# Mutating a minibinder against a Fusobacterium flavin reductase-like protein

The target is a flavin reductase-like domain-containing protein from Fusobacterium, and the sequence used here may be just one domain of it. The binder is a miniprotein of 63 residues.

Target sequence: MRQNYETSKLYYGFPVILLGYKDANFKYNFTTNSSSYTLGDMMVIGFHSRSNAAKQIMNFKEFTVNVPSENLMNEIEIGGFFHKVDKIPLSKLEYEIGEFVDAPLFTACPISIECKVENIVMYGETANVIASIKKRVVNSNLIEDGKLNSDKLNPVIFLGDEHEKIYRYLRNLSDKAGKFYKNQFE

Starting binder: MRMERVRVKNREGKIVEAPVDPEVLEAILKTAEEEFFGRELSEEEKKDIIAFYLEALIRSRSQ

The site on the target centers on a helix bearing E77, I78, G80 and F81, followed by a loop bearing F82, H83, K84, V85, P89 and L90. Target K9 and the stretch from F158 to Y167 lie alongside.

The binder meets this surface with two helices. On the first, V24, A27, I28, T31, A32 and F36 cover target G80 through V85. On the second, F52, Y53 and A56 gather around target F82, while L57 and S60 reach target L90.

Every structure and binding outcome here is computed, and nothing has been measured. Each mutant is built from the best design so far, called the current lead, and compared with it.

## V24->I, A32->L and E35->Q

Could these three mutations weaken predicted binding? Yes, they likely weaken it greatly, and the starting design remains the lead.

Binder V24 rests against target K84 and V85, whereas I24 keeps only V85. L32 meets target F81 as alanine did, but binder F36 loses touch with target G80. Q35 gains a backbone hydrogen bond to target K9, which E35 only grazed. Leucine may crowd the neighboring F36, though no single mutation can be blamed.

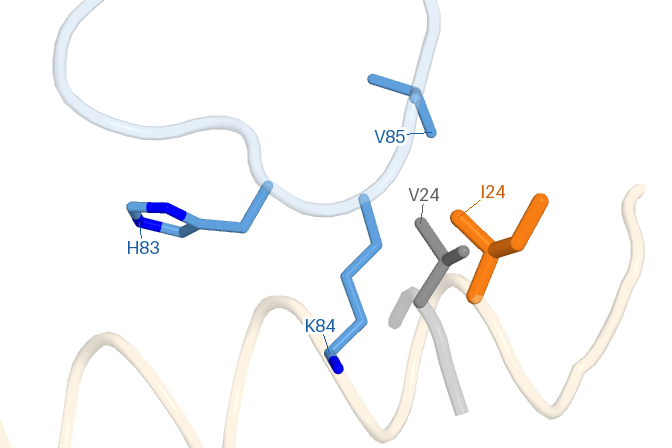
V24->I near target H83, K84 and V85, with the old side chain in gray, the new one in orange and target residues in blue. Dashes in these pictures mark polar contacts in a single prediction; a bond that most other predictions lack is treated as absent in the text.

## A32->V

Which is predicted to bind more tightly, the A32->V mutant or the current lead? The mutant is, and it becomes the new lead.

Position 32, on the binder's first helix, faces target F81 before and after. Its neighbors gain company: binder F36 now reaches target F158, and binder F52 reaches target F81, although F36 gives up a backbone hydrogen bond to target K165. Valine's two extra methyl groups plausibly fill space beside the F81 ring and tighten the hydrophobic cluster.

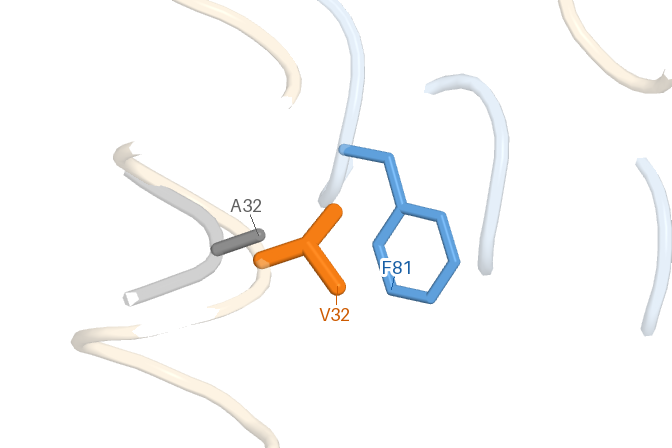
A32->V beside target F81.

## F37->N

Would you expect F37->N to improve, impair or maintain binding? It likely impairs it severely, and the mutant cannot be placed reliably on the target.

Binder F37, on the first helix, only brushes target H163 and E164, so its contacts do not explain the loss. The ring may support the binder's own fold, a job that a small polar asparagine would do poorly.

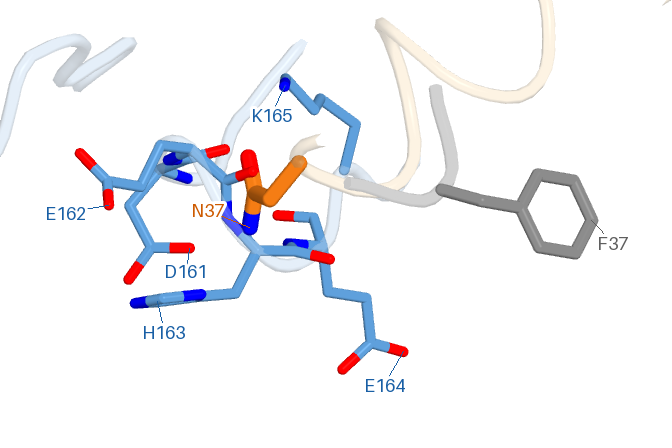
F37->N, overlaid on the earlier design's pose, near target D161 through K165.

## V24->M, V32->A and Y53->F

How would you rate these as changes to binding? Very harmful, most likely, with no dependable binding geometry predicted.

In the lead, binder V24 touches target V85, V32 touches target F81, and Y53 touches target F82. The mutant lengthens the first side chain, undoes the helpful valine and removes the tyrosine hydroxyl. Since the starting design docks with A32, that reversal alone seems an insufficient explanation.

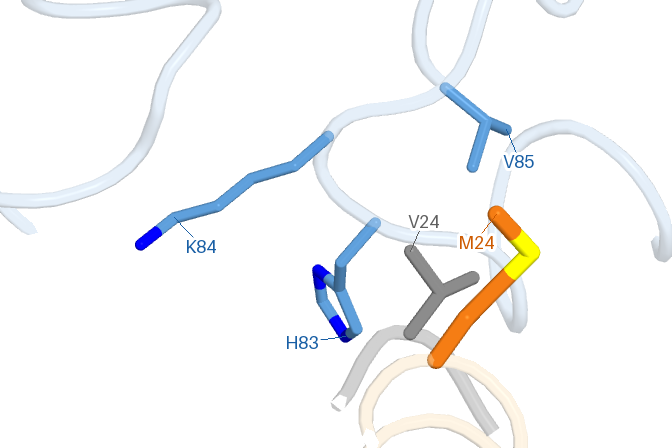
V24->M near target H83, K84 and V85.

## I28->H, F36->L and Y53->E

Could this combination loosen the modelled interaction? Yes, by a wide margin, and the binder's position becomes uncertain.

Binder I28 and Y53 flank target F82 from different helices, while binder F36 covers target G80, F81 and F158. Histidine and glutamate bring polarity and charge to a greasy ring, and leucine lacks phenylalanine's broad, flat face. Any of these could contribute.

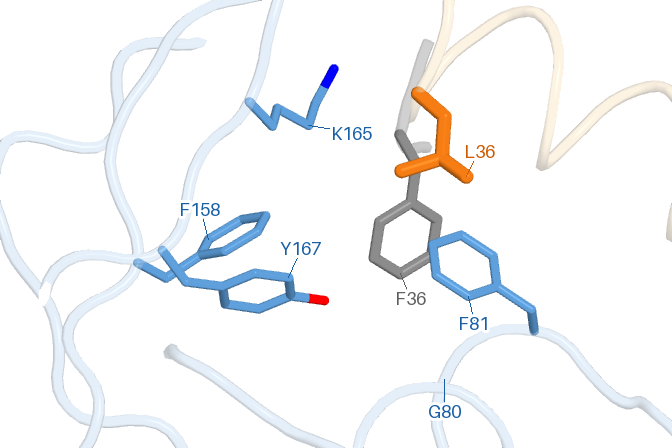
F36->L among target G80, F81, F158, K165 and Y167.

## T31->L, V32->Y and E35->N

Which should hold the target better, this mutant or the current lead? The lead, by far, according to predictions that find no trustworthy placement for the mutant.

Binder T31 hydrogen-bonds to target H83, which leucine's side chain cannot do. In this lead, binder E35 forms a salt bridge with target K9 and a backbone hydrogen bond to target K165, and asparagine lacks the charge for that bridge. Tyrosine may also be too bulky for valine's place beside target F81.

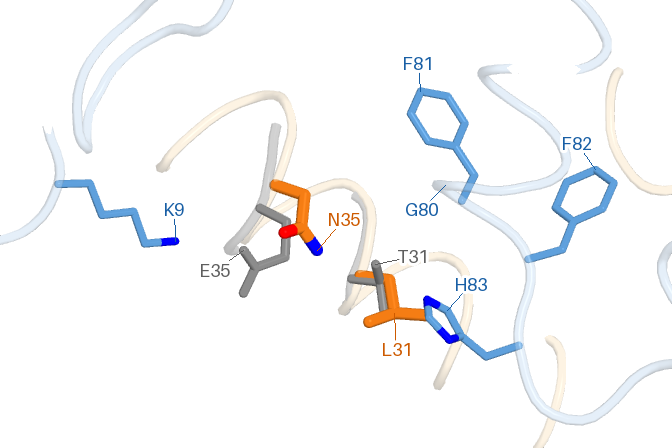
E35->N and T31->L, overlaid on the earlier design's pose, near target K9 and G80 through H83.

## E34->M, F36->Q and F52->D

Is binding likely to rise, fall or hold with these mutations? It is predicted to fall sharply, leaving no convincing complex.

Binder E34 has only marginal contact with target K9 and K165. The two phenylalanines do much more: F36 covers target G80, F81 and F158, and F52 lies against target E77, I78, F81 and F82. Polar replacements probably strip this patch of its hydrophobic partners, and D52 may also repel target E77.

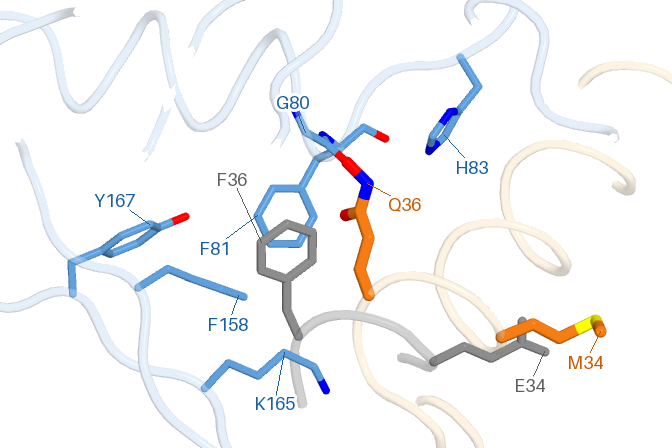
F36->Q and E34->M near target G80, F81, H83, F158, K165 and Y167.

## V24->D, V32->F and F52->S

What is your verdict on this set? Strongly harmful to binding, most likely, and no reliable docking emerges.

Aspartate puts a charge where binder V24 met the nonpolar target V85. Phenylalanine adds a large ring where V32 fitted against target F81. Serine is too short to span target E77, I78, F81 and F82 as F52 did. Adding a ring at one position evidently does not rescue a mutant that loses one elsewhere.

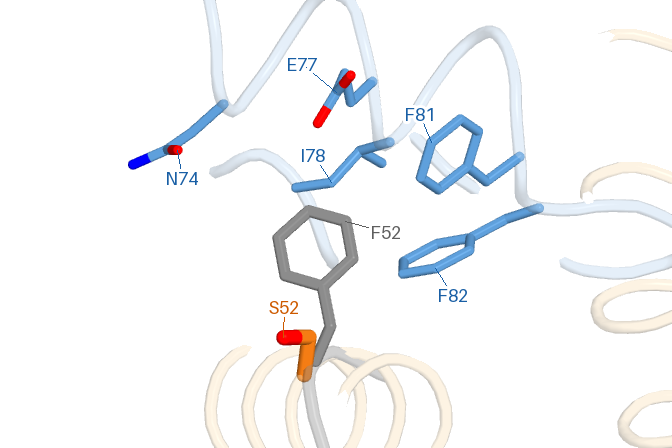
F52->S, overlaid on the earlier design's pose, near target N74, E77, I78, F81 and F82.

## A27->S, F36->E and A56->G

Might these mutations cost the binder predicted affinity? Yes, a great deal, and its orientation on the target is left unresolved.

Binder A27 touches target K84, and binder A56 touches target F82 and L90. Glycine removes the latter's methyl group and tends to destabilize helices. Glutamate replaces the F36 ring with a charge beside target F81 and F158, where burial would be costly. The three effects cannot be separated.

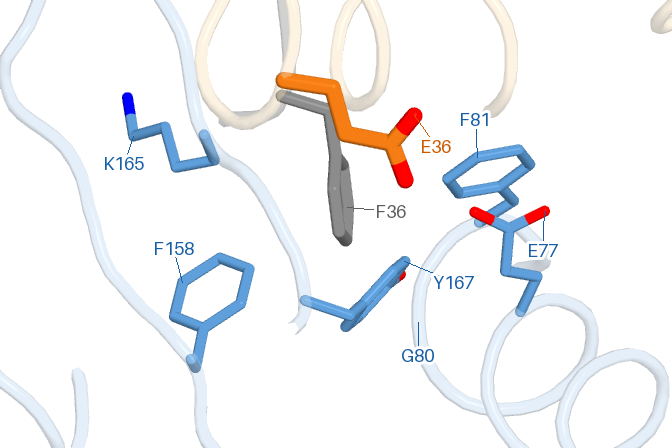
F36->E, overlaid on the earlier design's pose, near target E77, G80, F81, F158, K165 and Y167.

## F36->P

Between the F36->P mutant and the current lead, which is the tighter predicted binder? The lead, by a large margin, as the mutant finds no well-defined position.

Here position 36 changes alone. Proline removes the ring covering target G80, F81 and F158, and its backbone nitrogen cannot donate a hydrogen bond. Lost packing and a distorted first helix are both plausible causes.

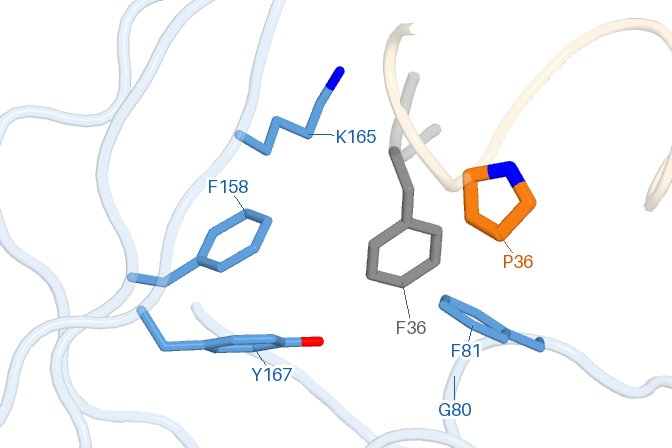
F36->P near target G80, F81, F158, K165 and Y167.

## V24->R

Should V24->R help, hurt or preserve binding? It is expected to hurt badly.

Binder R24 keeps valine's contact with target V85 and even adds a hydrogen bond to the backbone of target K84. Elsewhere, binder A27 loses target K84, and binder A56 loses target F82. A long, positive side chain beside a lysine may unsettle the fit, though these contacts only partly explain so large a drop. A new hydrogen bond need not mean a better design.

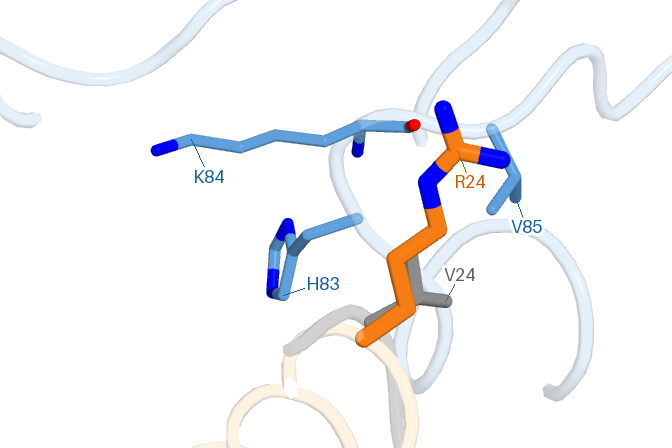
V24->R near target H83, K84 and V85.

## E35->K, F36->Q and F52->N

How do these rate for binding? Most likely very damaging, with no credible arrangement of the complex.

Lysine reverses the charge of binder E35, turning its attraction to target K9 into probable repulsion. Amides replace binder F36 and F52, both of which touch target F81. As with the earlier polar replacements, losing these rings is a reasonable suspect, though it is not isolated.

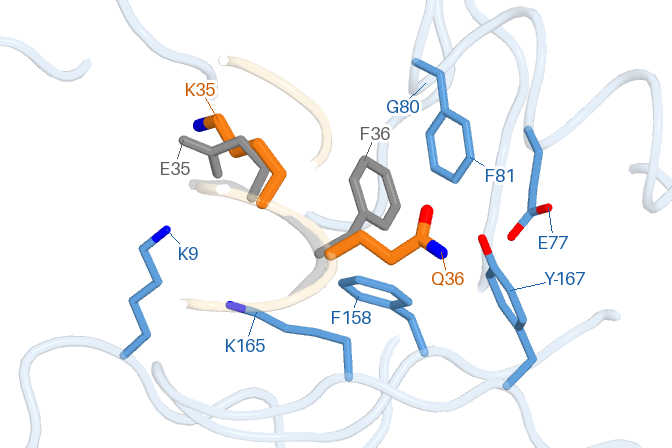
F36->Q and E35->K, overlaid on the earlier design's pose, near target K9, E77, G80, F81, F158, K165 and Y167.

## V24->I, F36->Y and S60->A

Could these mutations weaken the modelled interaction? That is unlikely. They should strengthen it, and this mutant becomes the current lead.

Binder I24 reaches target K84 as well as V85. Y36 preserves the ring's contacts with target G80, F81 and F158, and adds a hydrogen bond to target K165 that runs between the backbones and does not use the new hydroxyl. A60 meets target P89 and L90 as serine did, with a nonpolar side chain that favors helices. Binder I28 also gains target F81.

The credit belongs to the set. V24->I also appears in the much poorer first mutant, so it guarantees nothing by itself.

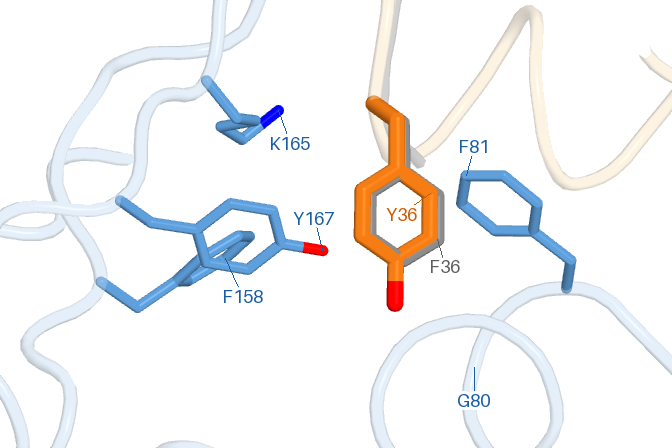
F36->Y among target G80, F81, F158, K165 and Y167.

## A27->D

Which is expected to bind better, the A27->D mutant or the current lead? Neither, since they look about equivalent, and the lead stays.

In this lead, binder A27 only skims target H83, and aspartate does likewise. A peripheral position can probably leave its charge in water. Binder I28 and I49 lose target F81, and binder A56 loses target F82, yet the outcome hardly shifts, so not every lost contact is costly.

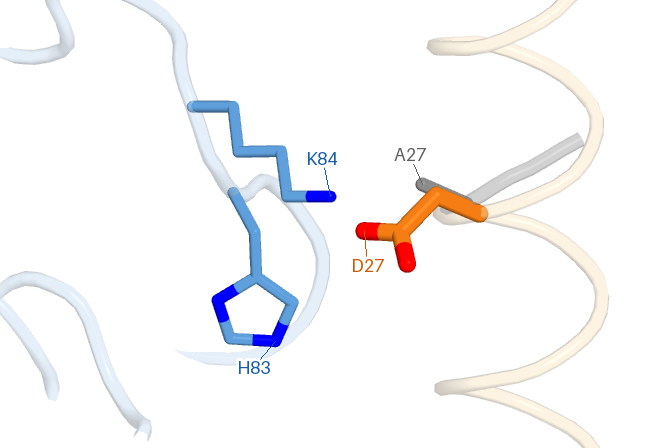
A27->D near target H83 and K84.

## E12->K

Do you expect E12->K to improve, impair or maintain binding? It likely maintains it, and the lead is unchanged.

Position 12 sits in a binder loop, where neither glutamate nor lysine makes lasting contact with the target. That separation probably explains why a charge reversal is tolerated.

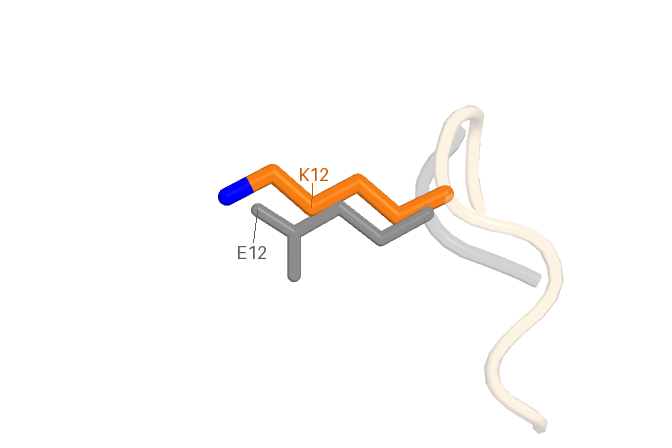
E12->K, with no target residue close enough to be drawn.

## N10->T

How would you judge the effect of N10->T on binding? Neutral, most likely, so it is not carried forward.

Position 10 lies on the binder's first strand, and neither side chain engages the target consistently. Binder R59 gains a backbone hydrogen bond to target K92, but this brings no evident benefit.

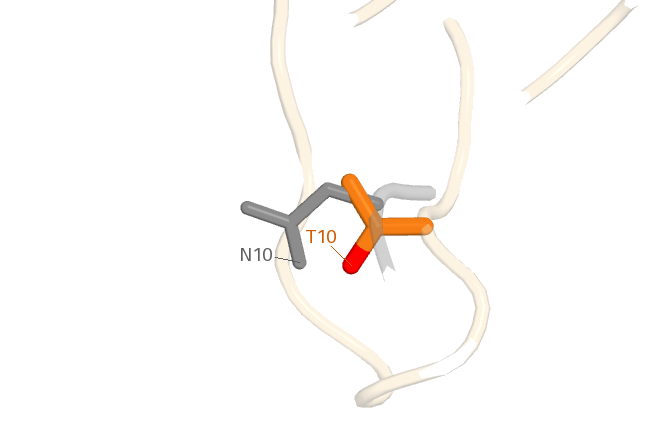
N10->T, with no target residue close enough to be drawn.

## What does this target want from a binder?

The best design overall carries A32->V together with V24->I, F36->Y and S60->A. It is predicted to bind far better than the starting design, and its interface is modelled with confidence.

Final binder: MRMERVRVKNREGKIVEAPVDPEILEAILKTVEEEYFGRELSEEEKKDIIAFYLEALIRARSQ

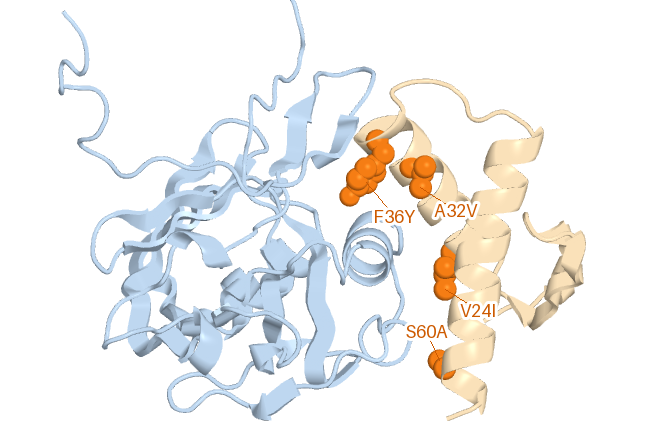
The whole final complex, with the target in pale blue, the binder in pale orange and side chains that differ from the start as orange spheres.

The predictions favor a close hydrophobic fit around target F81 and F82. Binder I28, V32, Y36, I49 and F52 surround the first ring, while I28, F52, Y53 and A56 meet the second. Valine at binder position 32 is the only mutation shown to help on its own, and larger residues there appear only in poor combinations. Aromatic rings look best at positions 36 and 52, although position 52 is only ever changed alongside others.

Toward the edges, the predictions favor modest nonpolar side chains: valine or isoleucine at binder position 24 for target V85, and A56, L57 and A60 around target L90. The best design also retains two polar anchors, binder T31 for target H83 and binder E35 for target K9. Binder positions 10, 12 and 27 tolerate the substitutions tried.

The changes the predictions disfavor most clearly are arginine at binder position 24, proline at 36 and asparagine at 37, despite F37's slight contact with the target. They also argue against combinations that put polar or charged side chains in place of the binder's hydrophobic cover over target F81 and F82.